# Mutating a nanobody against yeast PCC1

The target is PCC1, a subunit of the EKC/KEOPS complex from Saccharomyces cerevisiae.

Target sequence: MTSKREKSLDHTLELKIPFETERQATIATKVLSPDPILKPQDFQVDYSSEKNVMLVQFRSIDDRVLRVGVSSIIDSIKTIVEAMDVLS

Starting nanobody, numbered sequentially along the chain: QVQLQESGGGLVQPGGSLRLSCAASGFTSGRALWGWVRQAPGEGREWVSAIVTSDGSTYYADSVKGRFTIARDNVKNTLYLLMDSLKSDDTAVYYCARVQVRYRYFPIAPLYWGQGTQVTVSS

The two are predicted to dock like this:
């Protein structure tokens, strides 16, 4: 019986989101990336960009938390994509 | 609790200038995209300018580049839009808008809106 204060974040998902320009991907990444890395809890998301693609990596303790967390964050990604469409 | 309040709209002649202000209150620290969205009658919404709060970088729609300047006062927590060389096409309701990263249970980035301020360029 081993009880750990931290849980394994071994349930993962990756999204690749193409923008029309490298600048748009950079802006989206800057805005959505969290301030200094917080201690892992049940869920973590990391943003990065390469060329015109934003990479979003999700990590979670289980599939239920992953599904809820991803769904919540997708609304935020949609908002940024819509804003970037106008600010070329 | 969180609020964005615009001011500074009004009636101005073509070629004139206005300065819009947006006071923010109740927002926690964190990354944000903070900017201005306008909507003319019968038209869709158009982001015209924004600033990324973490590094101060600014962005403009092509339709306003060279004429509009966005600026932020961190002490007053206020965003400005300096509008020069105004044209009749600039007539719209101007909304302050903010996408704020928040840490609750998940890291999310909701979009907040002000009530809007009317800018009318008489032609």
């Amino acid at each position: 019986m081993t009880s750990k204060r931290e849980k394994s974040l071994d349930h993962t998902l990756e999204l690749k989101i193409p923008f029309e320009t490298e600048r748009q991907a950079t802006i989206a990444t800057k805005v959505l990336s969290p301030d200094p890395i917080l201690k892992p809890q049940d869920f973590q998301v990391d943003y990065s960009s390469e060329k015109n693609v934003m990479l979003v990596q999700f990590r979670s303790i289980d599939d239920r938390v992953l599904r809820v967390g991803v769904s919540s964050i997708i609304d935020s990604i949609k908002t940024i994509v819509e804003a970037m469409d106008v600010l070329s | 609790q969180v609020q964005l309040q615009e001011s500074g709209g009004g009636l101005v002649q073509p070629g004139g200038s206005l300065r819009l202000s947006c006071a923010a209150s109740g927002f926690t620290s964190g990354r944000a995209l903070w900017g201005w969205v306008r909507q003319a009658p019968g038209e869709g919404r158009e982001w015209v300018s924004a600033i990324v709060t973490s590094d101060g970088s600014t962005y403009y729609a092509d339709s306003v580049k060279g004429r509009f300047t966005i600026a932020r006062d961190n002490v007053k927590n206020t965003l400005y839009l300096l509008m020069d060389s105004l044209k009749s096409d600039d007539t719209a309701v101007y909304y302050c808008a903010r996408v704020q990263v928040r840490y609750r249970y998940f890291p999310i980035a909701p979009l907040y809106w002000g009530q809007g301020t009317q800018v009318t360029v008489s032609s």

All structures and binding effects here come from computation rather than measurement.

## R31Y

Q: Binder R31, in CDR1, hydrogen-bonds to the target backbone at K30 and S33 and rests against V31 and S33. Would R31Y make the binder better?

A: Probably not; it looks worse. Tyrosine leans on target P34 but gives up the backbone hydrogen bonds, which likely matter more. The starting design remains the parent sequence.

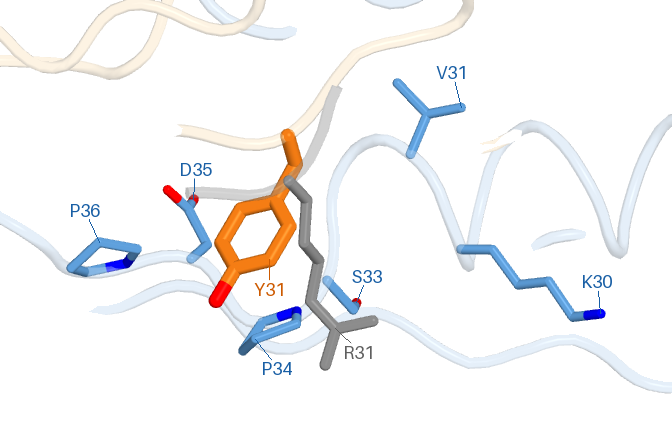
R31Y, with the old side chain in gray, the new one in orange, and target K30, V31 and S33 to P36 in blue. In every panel, a dashed line is a polar contact in that particular model; the text follows the consensus of the predictions, so the two can differ.

## P110S

Q: Binder P110, in CDR3, only grazes target S76. Is the P110S variant predicted to bind less well than the parent sequence?

A: No; it is predicted to bind better. Serine merely brushes target T79, so direct contact hardly explains the gain. Removing proline's rigid ring may let the loop settle differently. P110S joins the parent sequence.

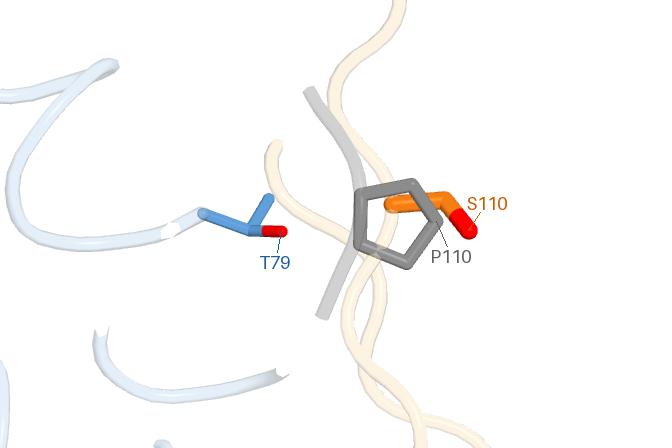
P110S beside target T79, with the old binder overlaid on the new pose.

## Y59I

Q: In CDR2, binder Y59 lies against target R23 and I27 and hydrogen-bonds to K30. Would you expect Y59I to help the binder engage?

A: No, it should hinder engagement. Isoleucine still meets R23 and I27 but cannot hydrogen-bond to K30, which also loses its packing with binder V52 and D55. The tyrosine hydroxyl probably helps position that lysine.

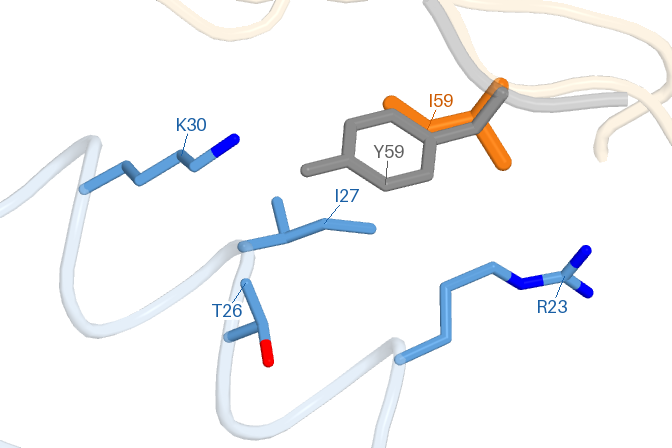
Y59I with target R23, T26, I27 and K30.

## R31N

Q: Binder R31 holds the target backbone at K30 and S33. If we introduce R31N, should we expect the binder to improve?

A: No, expect no meaningful change. Asparagine hydrogen-bonds to the backbone of target K30 and V31 and touches P34. Taken with R31Y, this suggests that bonding to the backbone matters more here than length or charge. R31 stays.

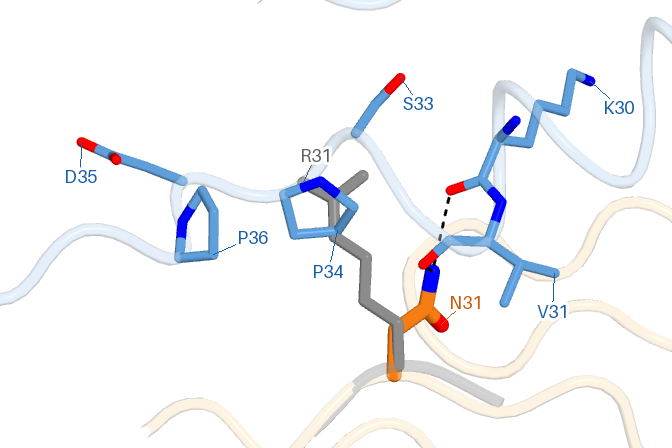
R31N with target K30, V31 and S33 to P36.

## Y103H

Q: Binder Y103, in CDR3, hydrogen-bonds to the backbone of target L32 and S33 and sits against P34. Is the predicted effect of Y103H on affinity enhancing, neutral or detrimental?

A: Neutral. Histidine keeps those bonds and nestles against L32, S33 and P34. One polar ring apparently substitutes for another, and the parent sequence keeps tyrosine.

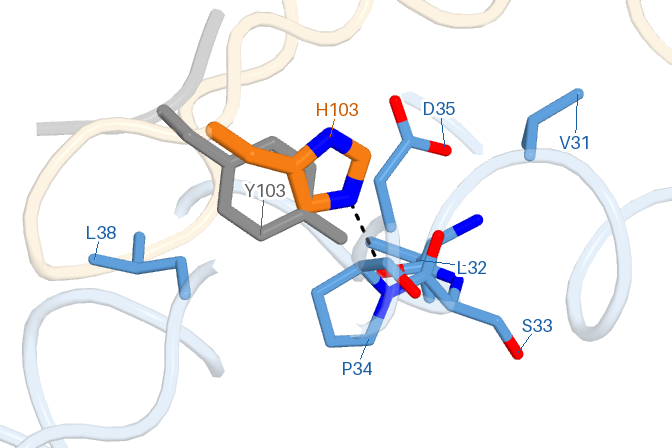
Y103H with target V31 to D35 and L38.

## I108T

Q: Binder I108, in CDR3, makes only glancing contact with target S76. Would I108T make the binder better?

A: Probably not; it looks unchanged. Threonine just skims target S72 and S76. With so little contact either way, trading a hydrophobic side chain for a smaller, polar one seems to matter little.

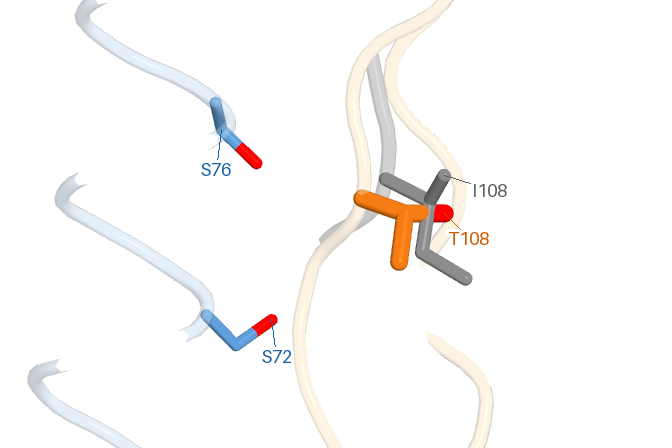
I108T near target S72 and S76.

## S110R

Q: Binder S110 is only just in reach of target T79. Is weaker binding predicted for the S110R variant?

A: No, comparable binding is predicted. Arginine also makes scant contact with T79, so its extra length and positive charge appear to find no use. Serine stays.

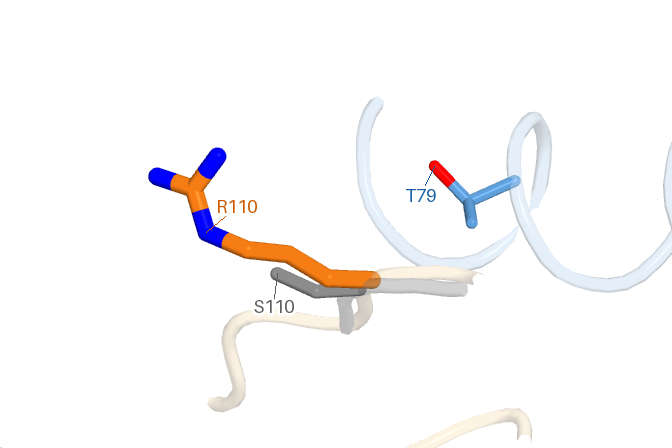
S110R near target T79.

## Y103L

Q: Binder Y103 bonds to the backbone of target L32 and S33 and touches P34. Would you expect Y103L to help engagement?

A: No, it should hinder it. Leucine loses the hydrogen bonds and settles against target P36 and L38 instead. A purely hydrophobic side chain may be a poor neighbor for this loop's polar backbone.

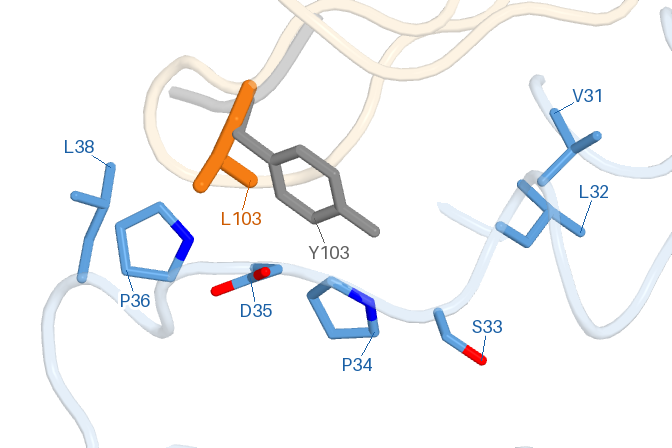
Y103L with target V31 to P36 and L38.

## Y105L

Q: In CDR3, binder Y105 rests on target P40. If we introduce Y105L, should we expect an improvement?

A: No, expect much the same result. Leucine makes only faint contact with target P40 and F43. Since that costs nothing evident, the tyrosine ring probably contributes little.

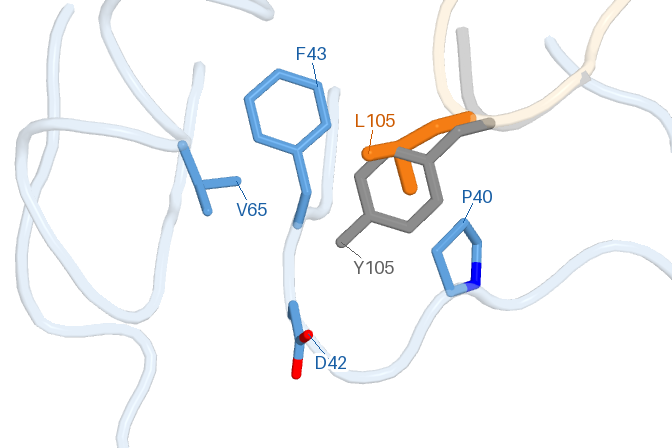
Y105L with target P40, D42, F43 and V65.

## Y103N

Q: Y103N replaces the binder ring that meets target L32, S33 and P34 with a short amide. Is its predicted effect on affinity enhancing, neutral or detrimental?

A: Neutral. Asparagine has no lasting contact with the target, but binder R104 gains a backbone hydrogen bond and a salt bridge with target D35, which may compensate. Polarity, shared by tyrosine, histidine and asparagine but not leucine, seems more important than any particular contact.

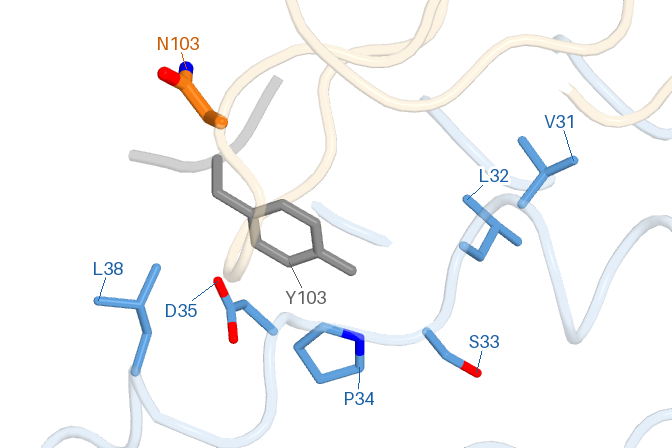
Y103N with target V31 to D35 and L38.

## S110A

Q: Binder S110 lightly brushes target T79. Would removing its hydroxyl with S110A make the binder better?

A: Probably not; it looks unchanged. Alanine has the same marginal contact. Serine, arginine and alanine all fare alike, which suggests that the benefit of P110S comes from losing proline.

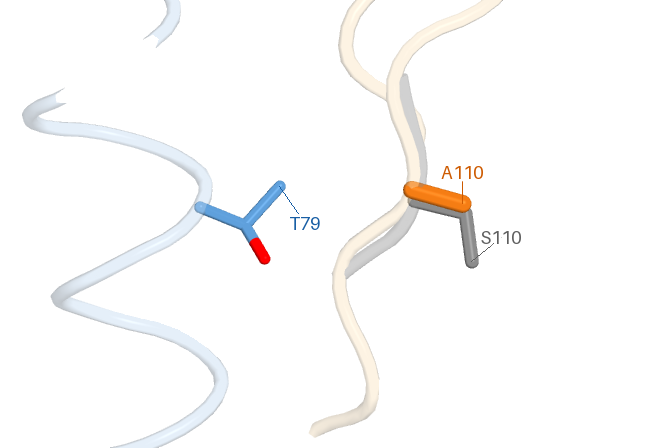
S110A near target T79.

## V52E

Q: Binder V52, in CDR2, sits against target K30. Is the V52E variant expected to bind less well than the parent sequence?

A: No, similar binding is expected. Glutamate touches target K30 and V31 but forms no salt bridge, while binder D55 loses its packing with K30. The added charge appears tolerated without being useful.

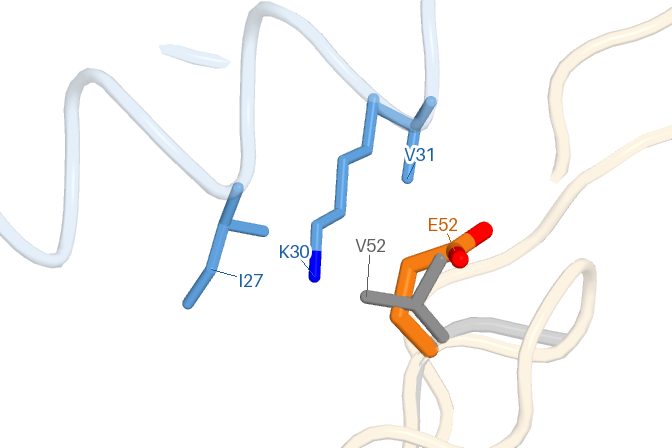
V52E with target I27, K30 and V31.

## V52W

Q: V52W puts a large ring system in place of the binder valine that touches target K30. Would you expect it to help the binder engage?

A: No, it should hinder engagement. Tryptophan reaches target K30 and V31, but binder R31 loses its bond to the K30 backbone and its packing with V31 and S33. The bulk probably disturbs the neighboring CDR1.

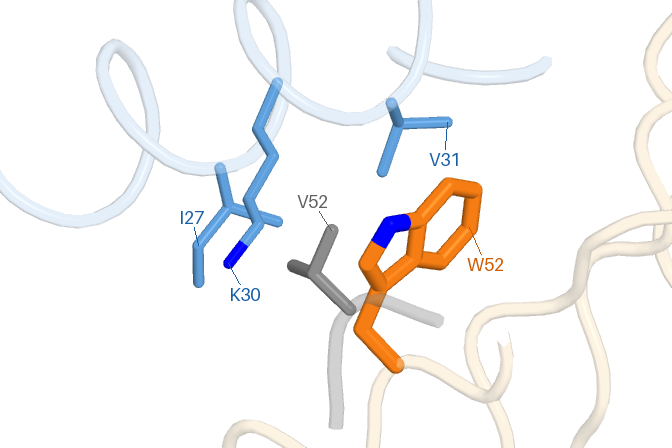
V52W with target I27, K30 and V31.

## L111I

Q: Binder L111, in CDR3, contacts A83 on a target helix. If we introduce L111I, should we expect the binder to improve?

A: No, expect no real change. Isoleucine keeps the contact with A83, whose small nonpolar surface seems to accept either shape. Leucine stays.

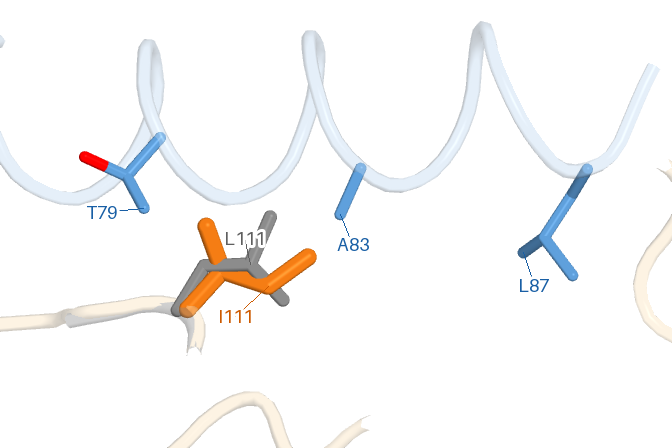
L111I with target T79, A83 and L87.

## Y105K

Q: Binder Y105 lies against target P40. How would you classify the predicted effect of Y105K on affinity: enhancing, neutral or detrimental?

A: Enhancing, though only slightly. Lysine preserves the P40 contact and adds a salt bridge to target D42. Charge pairing is the likely reason, since leucine here brings no gain. Binder R31 also pairs with target D35, but that happens in many unimproved variants too. Y105K joins P110S in the parent sequence.

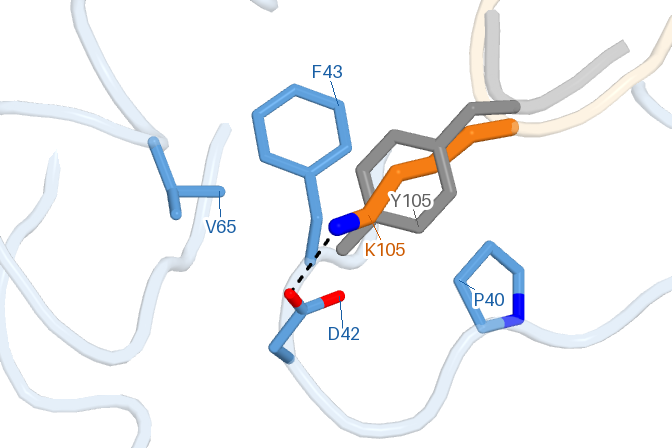
Y105K with target P40, D42, F43 and V65.

## A109T

Q: Binder A109, in CDR3, hydrogen-bonds through its backbone to target S76 and fits against S76, T79 and I80. Would A109T make the binder better?

A: Probably, yes. Threonine hydrogen-bonds to S76 and stays against S76 and T79, though no longer I80. Its hydroxyl and methyl groups plausibly suit this partly polar patch of helix, and a new contact between binder K105 and target F43 may contribute. A109T is carried forward.

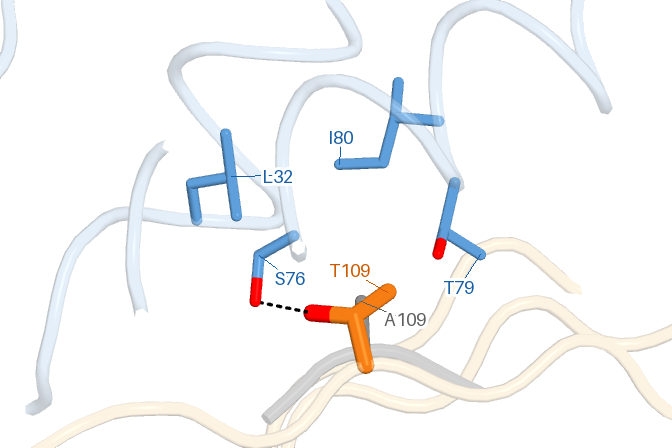
A109T with target L32, S76, T79 and I80.

## A32D

Q: Binder A32, in CDR1, scarcely reaches target V31. Is the A32D variant predicted to bind less well than the parent sequence?

A: Yes, weaker binding is predicted. Aspartate likewise only grazes V31, while binder R31 loses its V31 contact and its salt bridge to target D35. An acid beside a hydrophobic residue may be costly, and it may also distract R31. Alanine stays.

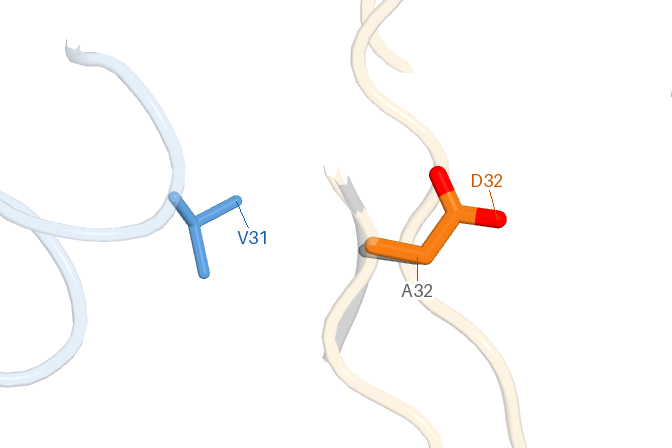
A32D near target V31.

## Y105K+A109T+P110S

The best design overall is Y105K+A109T+P110S, with every mutation in CDR3. It is predicted to be far better than the starting nanobody, and its interface is modelled with confidence.

Final sequence: QVQLQESGGGLVQPGGSLRLSCAASGFTSGRALWGWVRQAPGEGREWVSAIVTSDGSTYYADSVKGRFTIARDNVKNTLYLLMDSLKSDDTAVYYCARVQVRYRKFPITSLYWGQGTQVTVSS

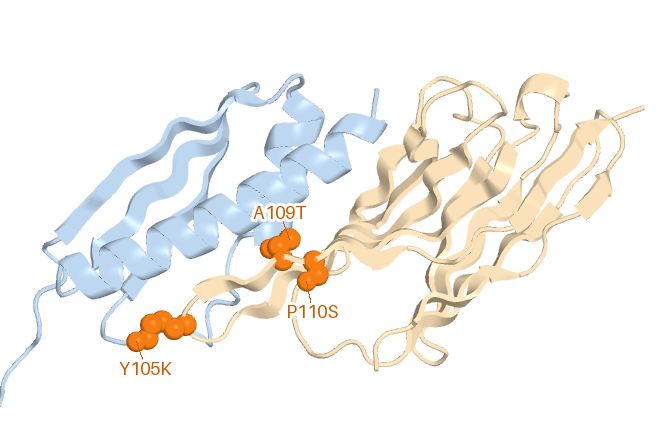
The final complex, with the target in pale blue, the binder in pale orange and the Y105K+A109T+P110S side chains as orange spheres.

## What PCC1 wants from a binder

Along the target helix that carries S72 and S76, the predictions favor a mix of hydrogen bonding and hydrophobic packing. Binder F106 covers target V68, G69 and nearby F43, the backbone of P107 bonds to target S72, and threonine at 109 suits target S76. Binder position 111 takes leucine or isoleucine against target A83, while framework W47 covers target V86 and L87. Position 110 accepts varied side chains and does better without proline.

Around target K30 and the loop that follows, they favor polar partners. Binder Y59, S57 and D55 hold K30, arginine or asparagine at 31 bonds to the target backbone, and position 103 accepts tyrosine, histidine or asparagine. Lysine at 105, opposite target D42, adds a little.

The predictions argue against swapping hydrogen-bonding side chains for aliphatic ones at binder positions 59 and 103, and against tyrosine at 31, aspartate at 32 or the bulk of tryptophan at 52.